# Fitting an antibody to a looped surface on a type II secretion protein

A site made largely of loops poses a mixed chemical problem. Its exposed backbone and charged side chains need polar partners to replace water, while the prolines and other nonpolar residues beside them are better covered by hydrocarbon. An antibody Fv faced such a site on a bacterial type II secretion system protein E domain-containing protein. All structures and effects on binding described here were computed from a model's assessment of the interface, not measured.

Target sequence: MGIEGFLVSSSLIGVLAQRLVRVICPKCKEPYAPPQELVDKVPFLADTVTYYGTGCDECRGTGYRGRTGIFELMVITDEIRRLVLERASSDKIRQEAVAGGMQILRESGMQKVKEGDTTIEEVLRVTQEGA

Starting antibody: VH: EVQLQQSGPELVKPGASVKMSCKASGYTFTRYFLHWVKQKPGQGLEWIGYILAFNNETKYNEKFKGKATLTSDKSSSTAYMELSSLTSEDSAVYYCARTGKLDYWGQGTLVTVSA VL: DIVMTQSPATLSVTPGDRVSLSCRASQSVDHKLHWYRQKSHESPRLLIKYADDLQSGIPSRFSGSGSGSDFTLSINSVEPEDVGVYYCQNDYDLPLTFGSGTKLEIK

The predicted pose of the binder on its target:
């Protein structure tokens, strides 16, 4: 077990993770209900109308045009610094960050799904376990 | 193949109510918005409202609030529209159609309101 | 409500003619405009979606153009089966609204 290449100092204030998701094509964007298998994996979808691109000439049939970022920012608190100095596992440091209010990548992505910027399939693709 | 099969014609008296059906097949009924459209004889098309069977969300054109009531039955993949307090102005063909681009239409239900 | 204005109201043509039908929206609808043809005693049928995207199964003689508030449906060689009423429809905002239609007739 080790610390993943961070230099821990009084000047480090945060660590940012980013993934890219495709943006729904604005020309053929339509609302729909998600398929049941996605609702089973992501329960908040049971009450949510989401969006997809049906496919058109502008997106070359894919339903997507462009990309946007989803983000996870770990603020380096005194507790996070302590865990690093104690050589705590990455998992324990992550658990503390989440307990302290860090929004994980999937939650950031779900906000963009609710806003109609991307699909739930895209968010699940880049945030699957181990991503 | 997507199909929307509507119930047969109705002859009704003023002041009564009528309930018509739209049975969907060839796609997952709950995933797509289903719209209702009115067409008086020899006239154009007028949007009534929609229903999404997934969560029973409805929206109505202000002109039809209080006149039309949209419901659905997921188990039979059937949407319903009830028209109340019928007058001669309600004599029309009523269509169901899928999604905002109305890519598939039912065959229409003729409602005739006659004294 | 977005008002859709179609012109002409009636268009009488000879088979083989190239024709254009106009649709104007009272405000921008971006590309969220669709075209339908309704033959006598039939349901409307989607021809063009998103202003210019030909629906599957519709003959290539049909085409659409425009964006924002001014739109055109073109038929490059009218056939007798094209007789009917053509409607444009706003899908940008609720309520969904239709033009009054253009009736296409054969001389």
């Amino acid at each position: 077990m080790g610390i993943e290449g961070f230099l821990v100092s009084s000047s480090l204030i945060g660590v940012l993770a980013q993934r890219l998701v495709r943006v729904i094509c604005p020309k053929c964007k339509e609302p729909y209900a998600p398929p049941q298998e996605l609702v089973d994996k992501v329960p908040f979808l049971a009450d949510t109308v989401t969006y997809y691109g049906t496919g058109c000439d502008e997106c070359r049939g894919t339903g997507y045009r462009g990309r946007t970022g989803i983000f996870e920012l770990m603020v380096i608190t005194d507790e996070i610094r302590r865990l690093v100095l104690e050589r705590a596992s990455s998992d324990k440091i992550r658990q503390e960050a989440v307990a302290g209010g860090m929004q994980i990548l999937r939650e950031s992505g779900m906000q963009k799904v609710k806003e109609g910027d991307t699909t739930i399939e895209e968010v699940l693709r880049v945030t699957q376990e181990g991503a | 193949e997507v199909q929307l099969q509507q119930s047969g014609p109705e002859l009704v008296k003023p002041g009564a109510s009528v309930k018509m059906s739209c049975k969907a097949s060839g796609y997952t009924f709950t995933r797509y918005f289903l719209h209702w459209v009115k067409q008086k004889p020899g006239q154009g098309l007028e949007w009534i409202g929609y229903i999404l069977a997934f969560n029973n969300e409805t929206k109505y054109n202000e002109k039809f609030k209080g006149k039309a009531t949209l419901t659905s039955d997921k188990s039979s993949s059937t949407a319903y529209m009830e028209l109340s307090s019928l007058t001669s102005e309600d004599s029309a063909v009523y269509y169901c159609a899928r999604t905002g681009k109305l890519d598939y239409w039912g065959q229409g239900t003729l409602v005739t309101v006659s004294a | 409500d977005i008002v859709m204005t179609q012109s002409p109201a009636t268009l009488s043509v000879t088979p083989g003619d190239r024709v254009s039908l106009s649709c104007r929206a009272s405000q921008s609808v971006d590309h969220k405009l669709h075209w339908y043809r309704q033959k006598s005693h039939e349901s409307p049928r989607l021809l063009i979606k998103y202003a210019d995207d030909l629906q599957s199964g519709i003959p290539s003689r049909f085409s659409g153009s425009g964006s924002g508030s001014d739109f055109t449906l073109s038929i490059n060689s009218v056939e007798p089966e094209d007789v009917g009423v053509y409607y444009c429809q706003n899908d940008y905002d609720l309520p969904l609204t239709f033009g009054s239609g253009t009736k296409l007739e054969i001389k």

Numbering runs sequentially along each chain, without an antibody numbering scheme. Heavy-chain and light-chain residues belong to the antibody. Each variant was compared with the parent sequence, meaning the best design up to that point.

## 1. Heavy-chain F33→Y and N55→D

Heavy-chain F33, in CDR-H1, rested against target P31 and V49, while heavy-chain N55 had no lasting contact. The swaps sharply reduced predicted binding, and the parent sequence stayed.

The variant could not be placed reliably on the target. An added hydroxyl may have suited that nonpolar patch poorly, although the new negative charge could also have contributed.

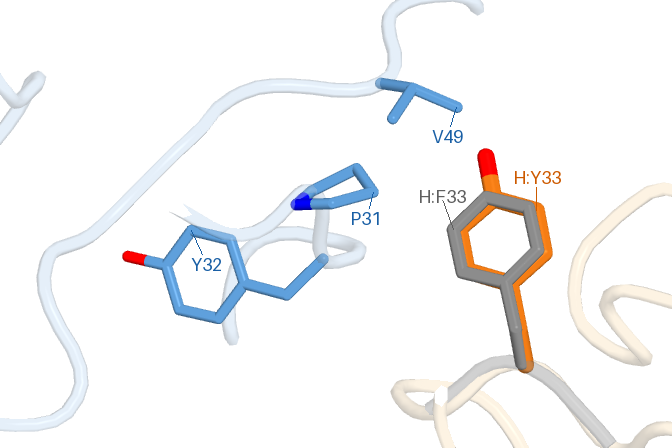
Heavy-chain F33→Y laid onto the parent's pose, with the old side chain gray, the new one orange, and target P31, Y32 and V49 blue. Here and below, any dashes link polar atoms that lie close in one sampled model; some don't hold up in repeat predictions, and the text doesn't count them.

## 2. Heavy-chain G100→F and K101→H

In CDR-H3, heavy-chain G100 made no consistent contact, and its neighbor K101 formed a salt bridge with target E30. Predicted binding improved, and both swaps entered the parent sequence.

Both new residues made backbone hydrogen bonds to target E30. The phenylalanine covered target P31, while the histidine made a further hydrogen bond to target E30 and lay against it and T54. Heavy-chain F54 also reached target Q36. Together, packing and hydrogen bonding probably outweighed the lost salt bridge.

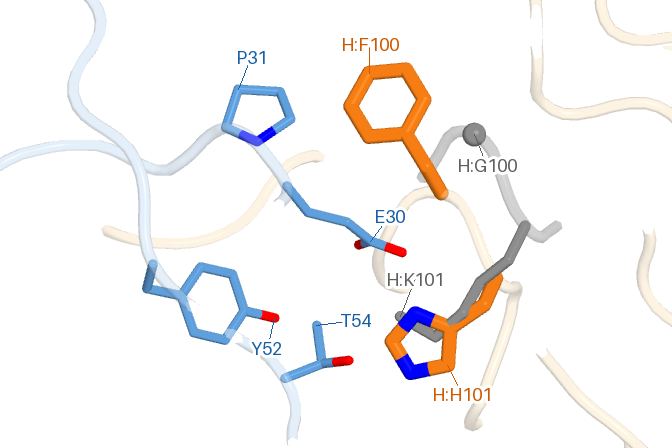
Heavy-chain G100→F and K101→H beside target E30, P31, Y52 and T54.

## 3. Heavy-chain T99→N and light-chain D53→T

Heavy-chain T99 only grazed target E30 and Y52. Light-chain D53 touched target C56 and hydrogen-bonded to the backbone of target D57, close to that residue's negative charge. Predicted binding was essentially unchanged, so neither swap was kept.

The asparagine hydrogen-bonded to target Y52, and the threonine preserved the aspartate's contacts without the repulsion. Light-chain Y50 also packed against target E30. These contacts did not explain the lack of benefit.

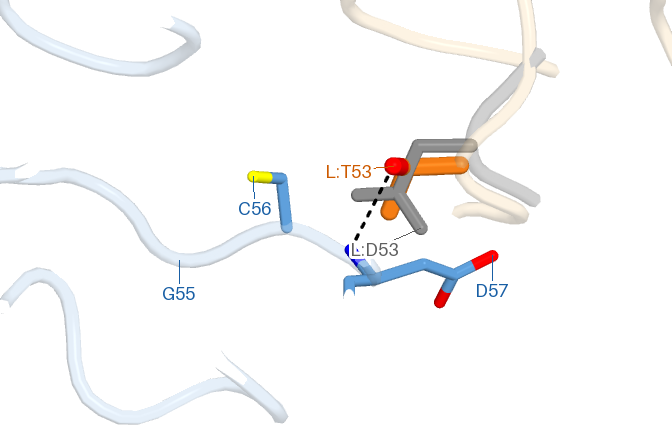
Light-chain D53→T with target G55, C56 and D57.

## 4. Heavy-chain F33→Y and light-chain H31→E

Heavy-chain F33 sat on target P31, and light-chain H31 lay along target K27, hydrogen-bonding to its backbone. With predicted binding greatly reduced, the variant was set aside.

No dependable pose emerged. The tyrosine had now appeared in two such variants, which cast suspicion on its hydroxyl without clearing either accompanying swap.

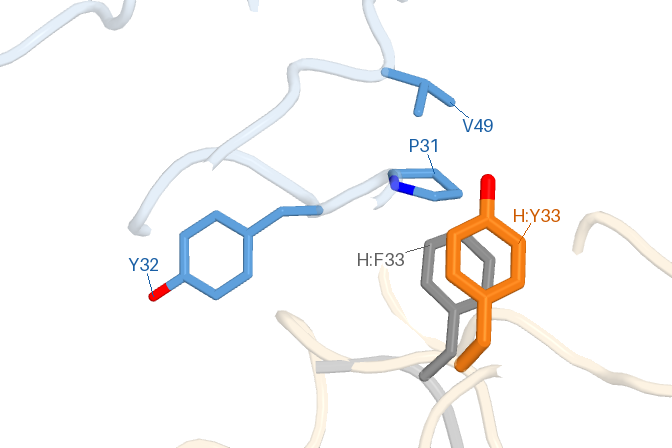
Heavy-chain F33→Y near target P31, Y32 and V49.

## 5. Heavy-chain R31→M and light-chain D53→E

Heavy-chain R31 packed against target Y32 and P35, hydrogen-bonded to target Y32 and the A33 backbone, and formed a salt bridge with target E121. Light-chain D53 contacted target C56 and the D57 backbone. Predicted binding was severely reduced, and the parent sequence stood.

Methionine kept the packing and the bond between backbones but lost arginine's other polar contacts. Glutamate lost the hydrogen bond to target D57 while remaining near its charge. The pose shifted, shedding contacts with target Q36, Y52 and T54, which suggested that the polar links had helped align the antibody.

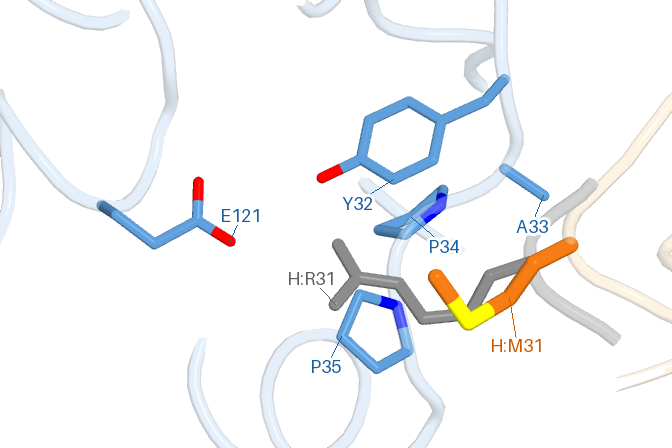
Heavy-chain R31→M with target Y32, A33, P35 and E121.

## 6. Heavy-chain F54→R and light-chain Y50→D

Heavy-chain F54, in CDR-H2, nestled among target A33, P34, Q36, V39, L45 and A46. Light-chain Y50 lay against target K27 and C28 and hydrogen-bonded to target E30 and T54. This pair reduced predicted binding by a wide margin and was discarded.

The model found no convincing placement. Plausibly, arginine brought charge to a mostly nonpolar patch while aspartate repelled target E30.

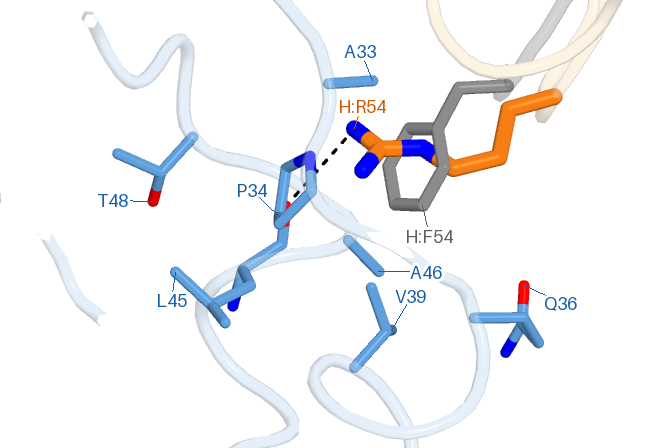
Heavy-chain F54→R among target A33, P34, V39, L45 and A46.

## 7. Heavy-chain R31→Q and F54→E

Heavy-chain R31 linked target Y32, A33, P35 and E121, while heavy-chain F54 covered the adjoining nonpolar patch. A large reduction in predicted binding followed, and neither swap survived.

The pose was too uncertain to read. Glutamine could not have kept the salt bridge, and burying glutamate would probably have been costly, since charged groups hold water tightly.

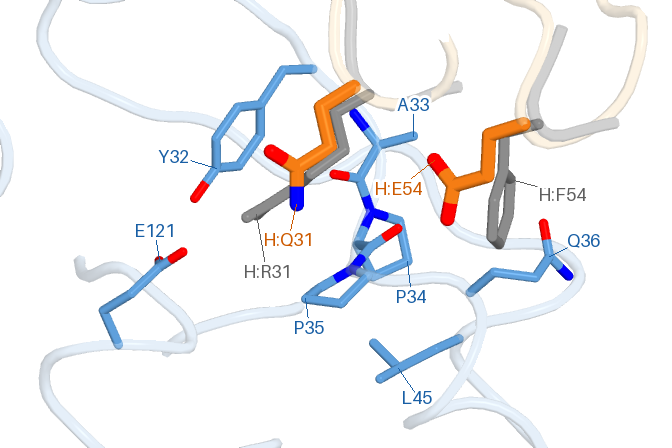
Heavy-chain R31→Q and F54→E laid onto the parent's pose, with target Y32, A33, P34, L45 and E121.

## 8. Heavy-chain F33→I and light-chain K32→Y

Heavy-chain F33 touched target P31, and light-chain K32, in CDR-L1, hydrogen-bonded to the backbone of target K29. Predicted binding was strongly reduced, leaving the parent sequence in place.

There was no trustworthy pose to inspect. Branched isoleucine may have fitted the proline less well than a flat ring, and tyrosine may have failed to replace lysine's bond to the backbone.

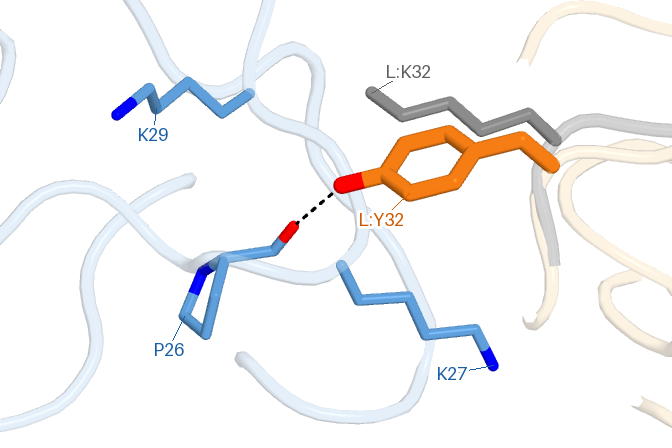
Light-chain K32→Y beside target P26, K27 and K29.

## 9. Heavy-chain L52→M and F54→Y

Heavy-chain L52 touched target A33, at the edge of the patch occupied by heavy-chain F54. The variant showed sharply reduced predicted binding and was dropped.

Methionine kept leucine's contact. Tyrosine retained target A33 and P34, touched D47 and hydrogen-bonded to the L45 backbone, but stopped packing against Q36, V39, L45 and A46. Heavy-chain R31 also lost its salt bridge. The hydroxyl's need for a partner may have drawn the ring out of position.

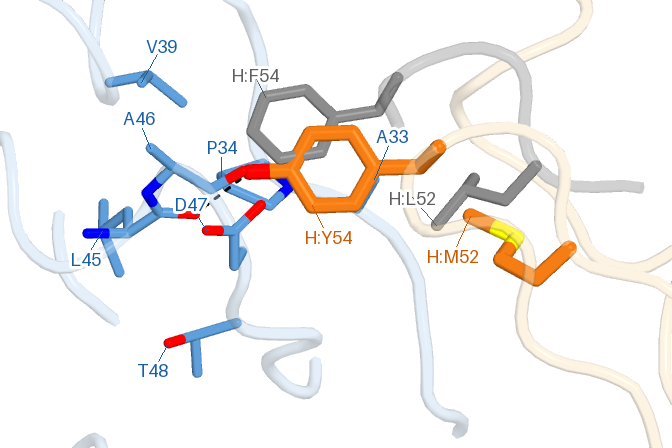
Heavy-chain L52→M and F54→Y with target A33, P34, L45 and D47.

## 10. Light-chain Y50→V and D91→S

Light-chain Y50, in CDR-L2, contacted target K27, C28, E30 and T54. Light-chain D91, in CDR-L3, held its negative charge near target E30. Together the swaps improved predicted binding, and this variant became the parent sequence.

Valine touched only target K27 and serine had no stable contact, yet heavy-chain F100 gained packing against target E30. Relief of repulsion or crowding around that glutamate may have outweighed the lost hydrogen bonds, though neither swap was tested alone.

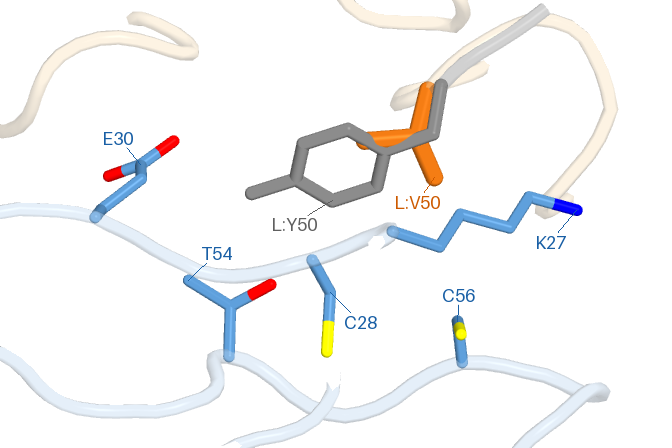
Light-chain Y50→V near target K27, C28, E30 and T54.

## 11. Heavy-chain F54→R and light-chain K32→M

Heavy-chain F54 filled the nonpolar patch, and light-chain K32 now hydrogen-bonded to the backbone of target P26, K27 and K29. Predicted binding was greatly reduced, and both swaps were rejected.

Arginine touched target A33 and bonded to the A46 backbone but gave up the remaining packing. Methionine, whose side chain has no hydrogen-bond donor, merely brushed target P26 and K29. Two separate anchors had probably weakened at once.

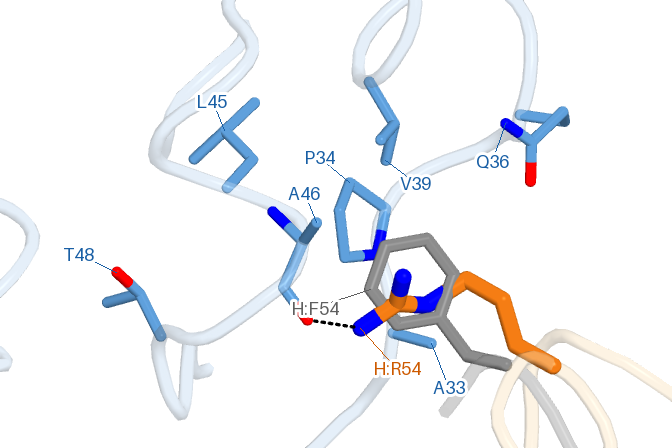
Heavy-chain F54→R with target A33, Q36, V39, L45 and A46.

## 12. Light-chain K49→H and D52→S

Light-chain K49, a framework residue, hydrogen-bonded to the backbone of target G55, and light-chain D52 formed a salt bridge with target K27. The swaps left predicted binding about unchanged, and the parent sequence was retained.

Histidine kept the backbone bond and added one to target T54. Serine hydrogen-bonded to target K27 and D57, and light-chain D53 bonded to the target D57 backbone. The new hydrogen bonds apparently compensated for the salt bridge.

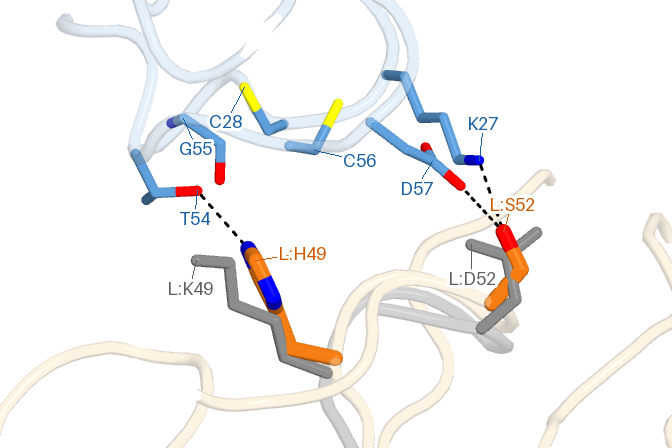
Light-chain K49→H and D52→S beside target K27, T54, G55 and D57.

## 13. Heavy-chain F54→G and light-chain V50→I

Heavy-chain F54 spanned the patch around target V39, while light-chain V50 touched target K27. Predicted binding was reduced, so the variant went no further.

Glycine only skimmed target Q36. Isoleucine extended its contacts to target C28 and C56, but heavy-chain F100 lost its packing against target E30, and light-chain K32 its bond to target K27. The extra light-chain packing seemingly could not offset these losses and the missing ring.

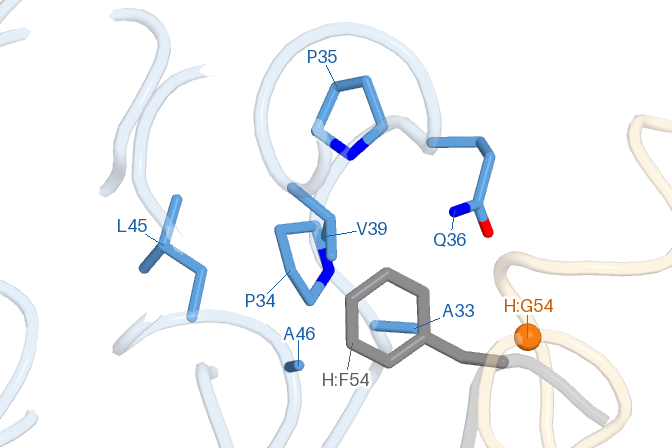
Heavy-chain F54→G among target A33, P34, Q36, V39 and L45.

## 14. Heavy-chain R31→L and light-chain D52→H

Both original residues formed salt bridges, heavy-chain R31 with target E121 and light-chain D52 with target K27. Replacing them reduced predicted binding, and the parent sequence held.

Leucine retained only the backbone bond with target A33 and packing against P35, while histidine hydrogen-bonded to target K27. Light-chain D53 gained a bond to the target D57 backbone, but heavy-chain F54 lost target Q36 and L45. Because the light-chain bridge had been dispensable in variant 12, losing arginine seemed the likelier cause.

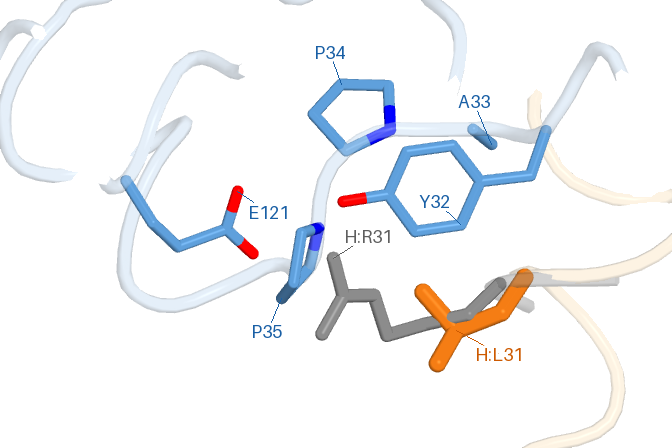
Heavy-chain R31→L near target Y32, A33, P35 and E121.

## 15. Heavy-chain R31→N and F54→L

Heavy-chain R31 and F54 shared target A33, the first also reaching target E121 and the second the nonpolar patch. The outcome was reduced predicted binding, and neither swap was adopted.

Asparagine packed against target Y32 and P35 and bonded to the backbone of A33 and P34, but lacked the salt bridge and the hydrogen bond to target Y32. Leucine touched only target A33. Both replacements were probably too short to reach the more distant partners.

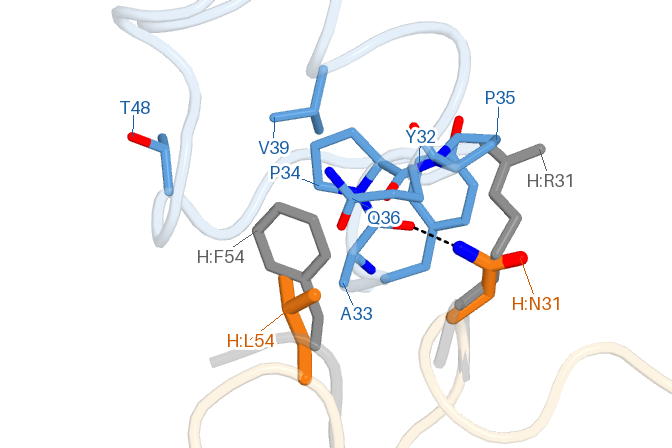
Heavy-chain R31→N and F54→L with target Y32, A33, P34, P35 and V39.

## 16. Heavy-chain F100→V and light-chain K49→L

Heavy-chain F100 covered target E30 and P31 and made a backbone hydrogen bond to the former. Light-chain K49 bonded to the target G55 backbone. Predicted binding was severely reduced, and the parent sequence remained.

Valine kept only the packing against target E30, and leucine traded lysine's hydrogen bond for contact with target T54. Heavy-chain H101 also lost its backbone bond to target E30 and its packing against T54. The ring may therefore have helped seat CDR-H3, though the light-chain swap could have shared responsibility.

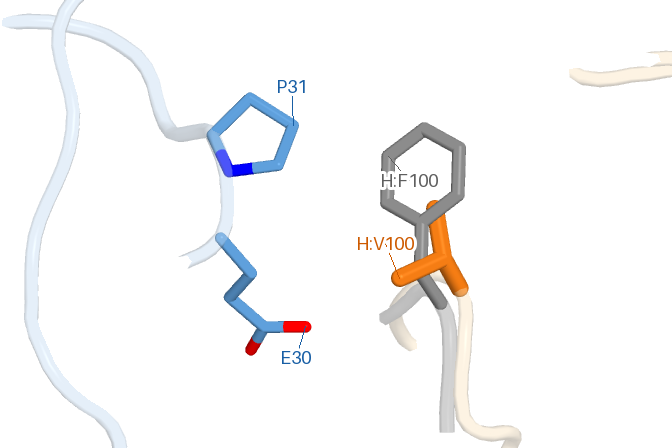
Heavy-chain F100→V beside target E30 and P31.

## 17. Heavy-chain T30→I and L52→Y

Heavy-chain T30 made glancing contact with target A33 and Q36, and heavy-chain L52 rested on target A33. These swaps reduced predicted binding and were not carried forward.

Isoleucine packed against target Q36, and tyrosine against target A33 and V49. Contact increased, leaving the reduction unexplained.

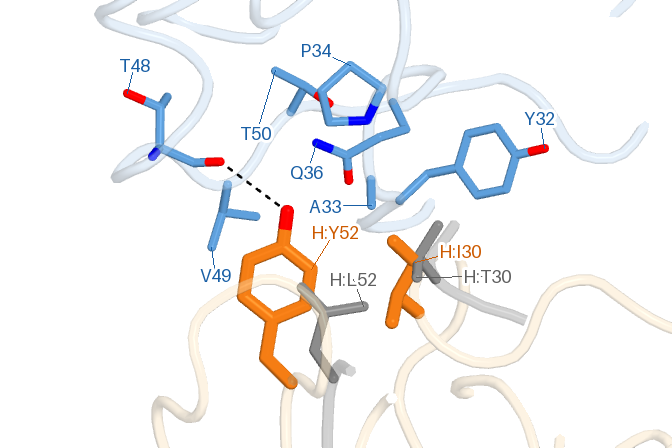
Heavy-chain T30→I and L52→Y with target A33, Q36 and V49.

## The resulting design and what the target favored

Variant 10 was the best overall, carrying heavy-chain G100→F and K101→H with light-chain Y50→V and D91→S. Its predicted binding was greatly improved over the start, and its interface was modelled with moderate confidence.

Final antibody: VH: EVQLQQSGPELVKPGASVKMSCKASGYTFTRYFLHWVKQKPGQGLEWIGYILAFNNETKYNEKFKGKATLTSDKSSSTAYMELSSLTSEDSAVYYCARTFHLDYWGQGTLVTVSA VL: DIVMTQSPATLSVTPGDRVSLSCRASQSVDHKLHWYRQKSHESPRLLIKVADDLQSGIPSRFSGSGSGSDFTLSINSVEPEDVGVYYCQNSYDLPLTFGSGTKLEIK

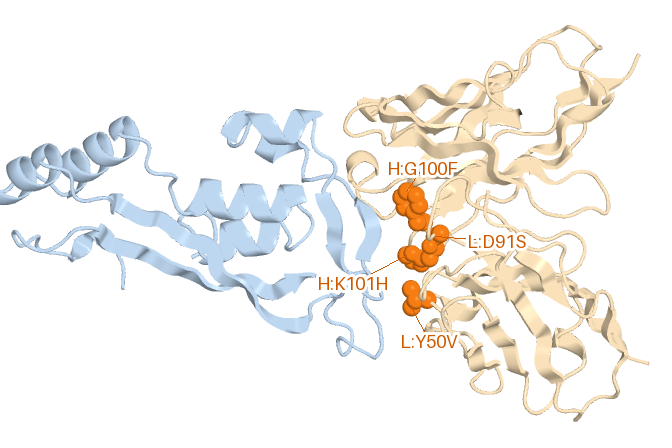
The whole final complex, with the target pale blue, the antibody pale orange and side chains that differ from the start as orange spheres.

Because swaps came in pairs, preferences at single positions remained inferences. The predictions favored phenylalanines on the target's nonpolar surfaces: heavy-chain F54 in the patch around target P34, V39 and L45, and heavy-chain F33 and F100 against target P31. They also favored polar side chains with well-placed partners: heavy-chain R31 reaching target Y32, A33 and E121, heavy-chain H101 meeting target E30, and light-chain K32 donating hydrogen bonds to the target backbone at P26, K27 and K29.

Near target K27 and E30, the predictions preferred the small, uncharged pair of light-chain V50 and S91. Light-chain positions 49, 52 and 53 tolerated some polar replacements that preserved hydrogen bonding. The changes to avoid, by these predictions, were adding a hydroxyl or charge in place of the heavy-chain phenylalanines, removing their rings, replacing the long basic side chains of heavy-chain R31 and light-chain K32, and placing acids beside target E30 or D57.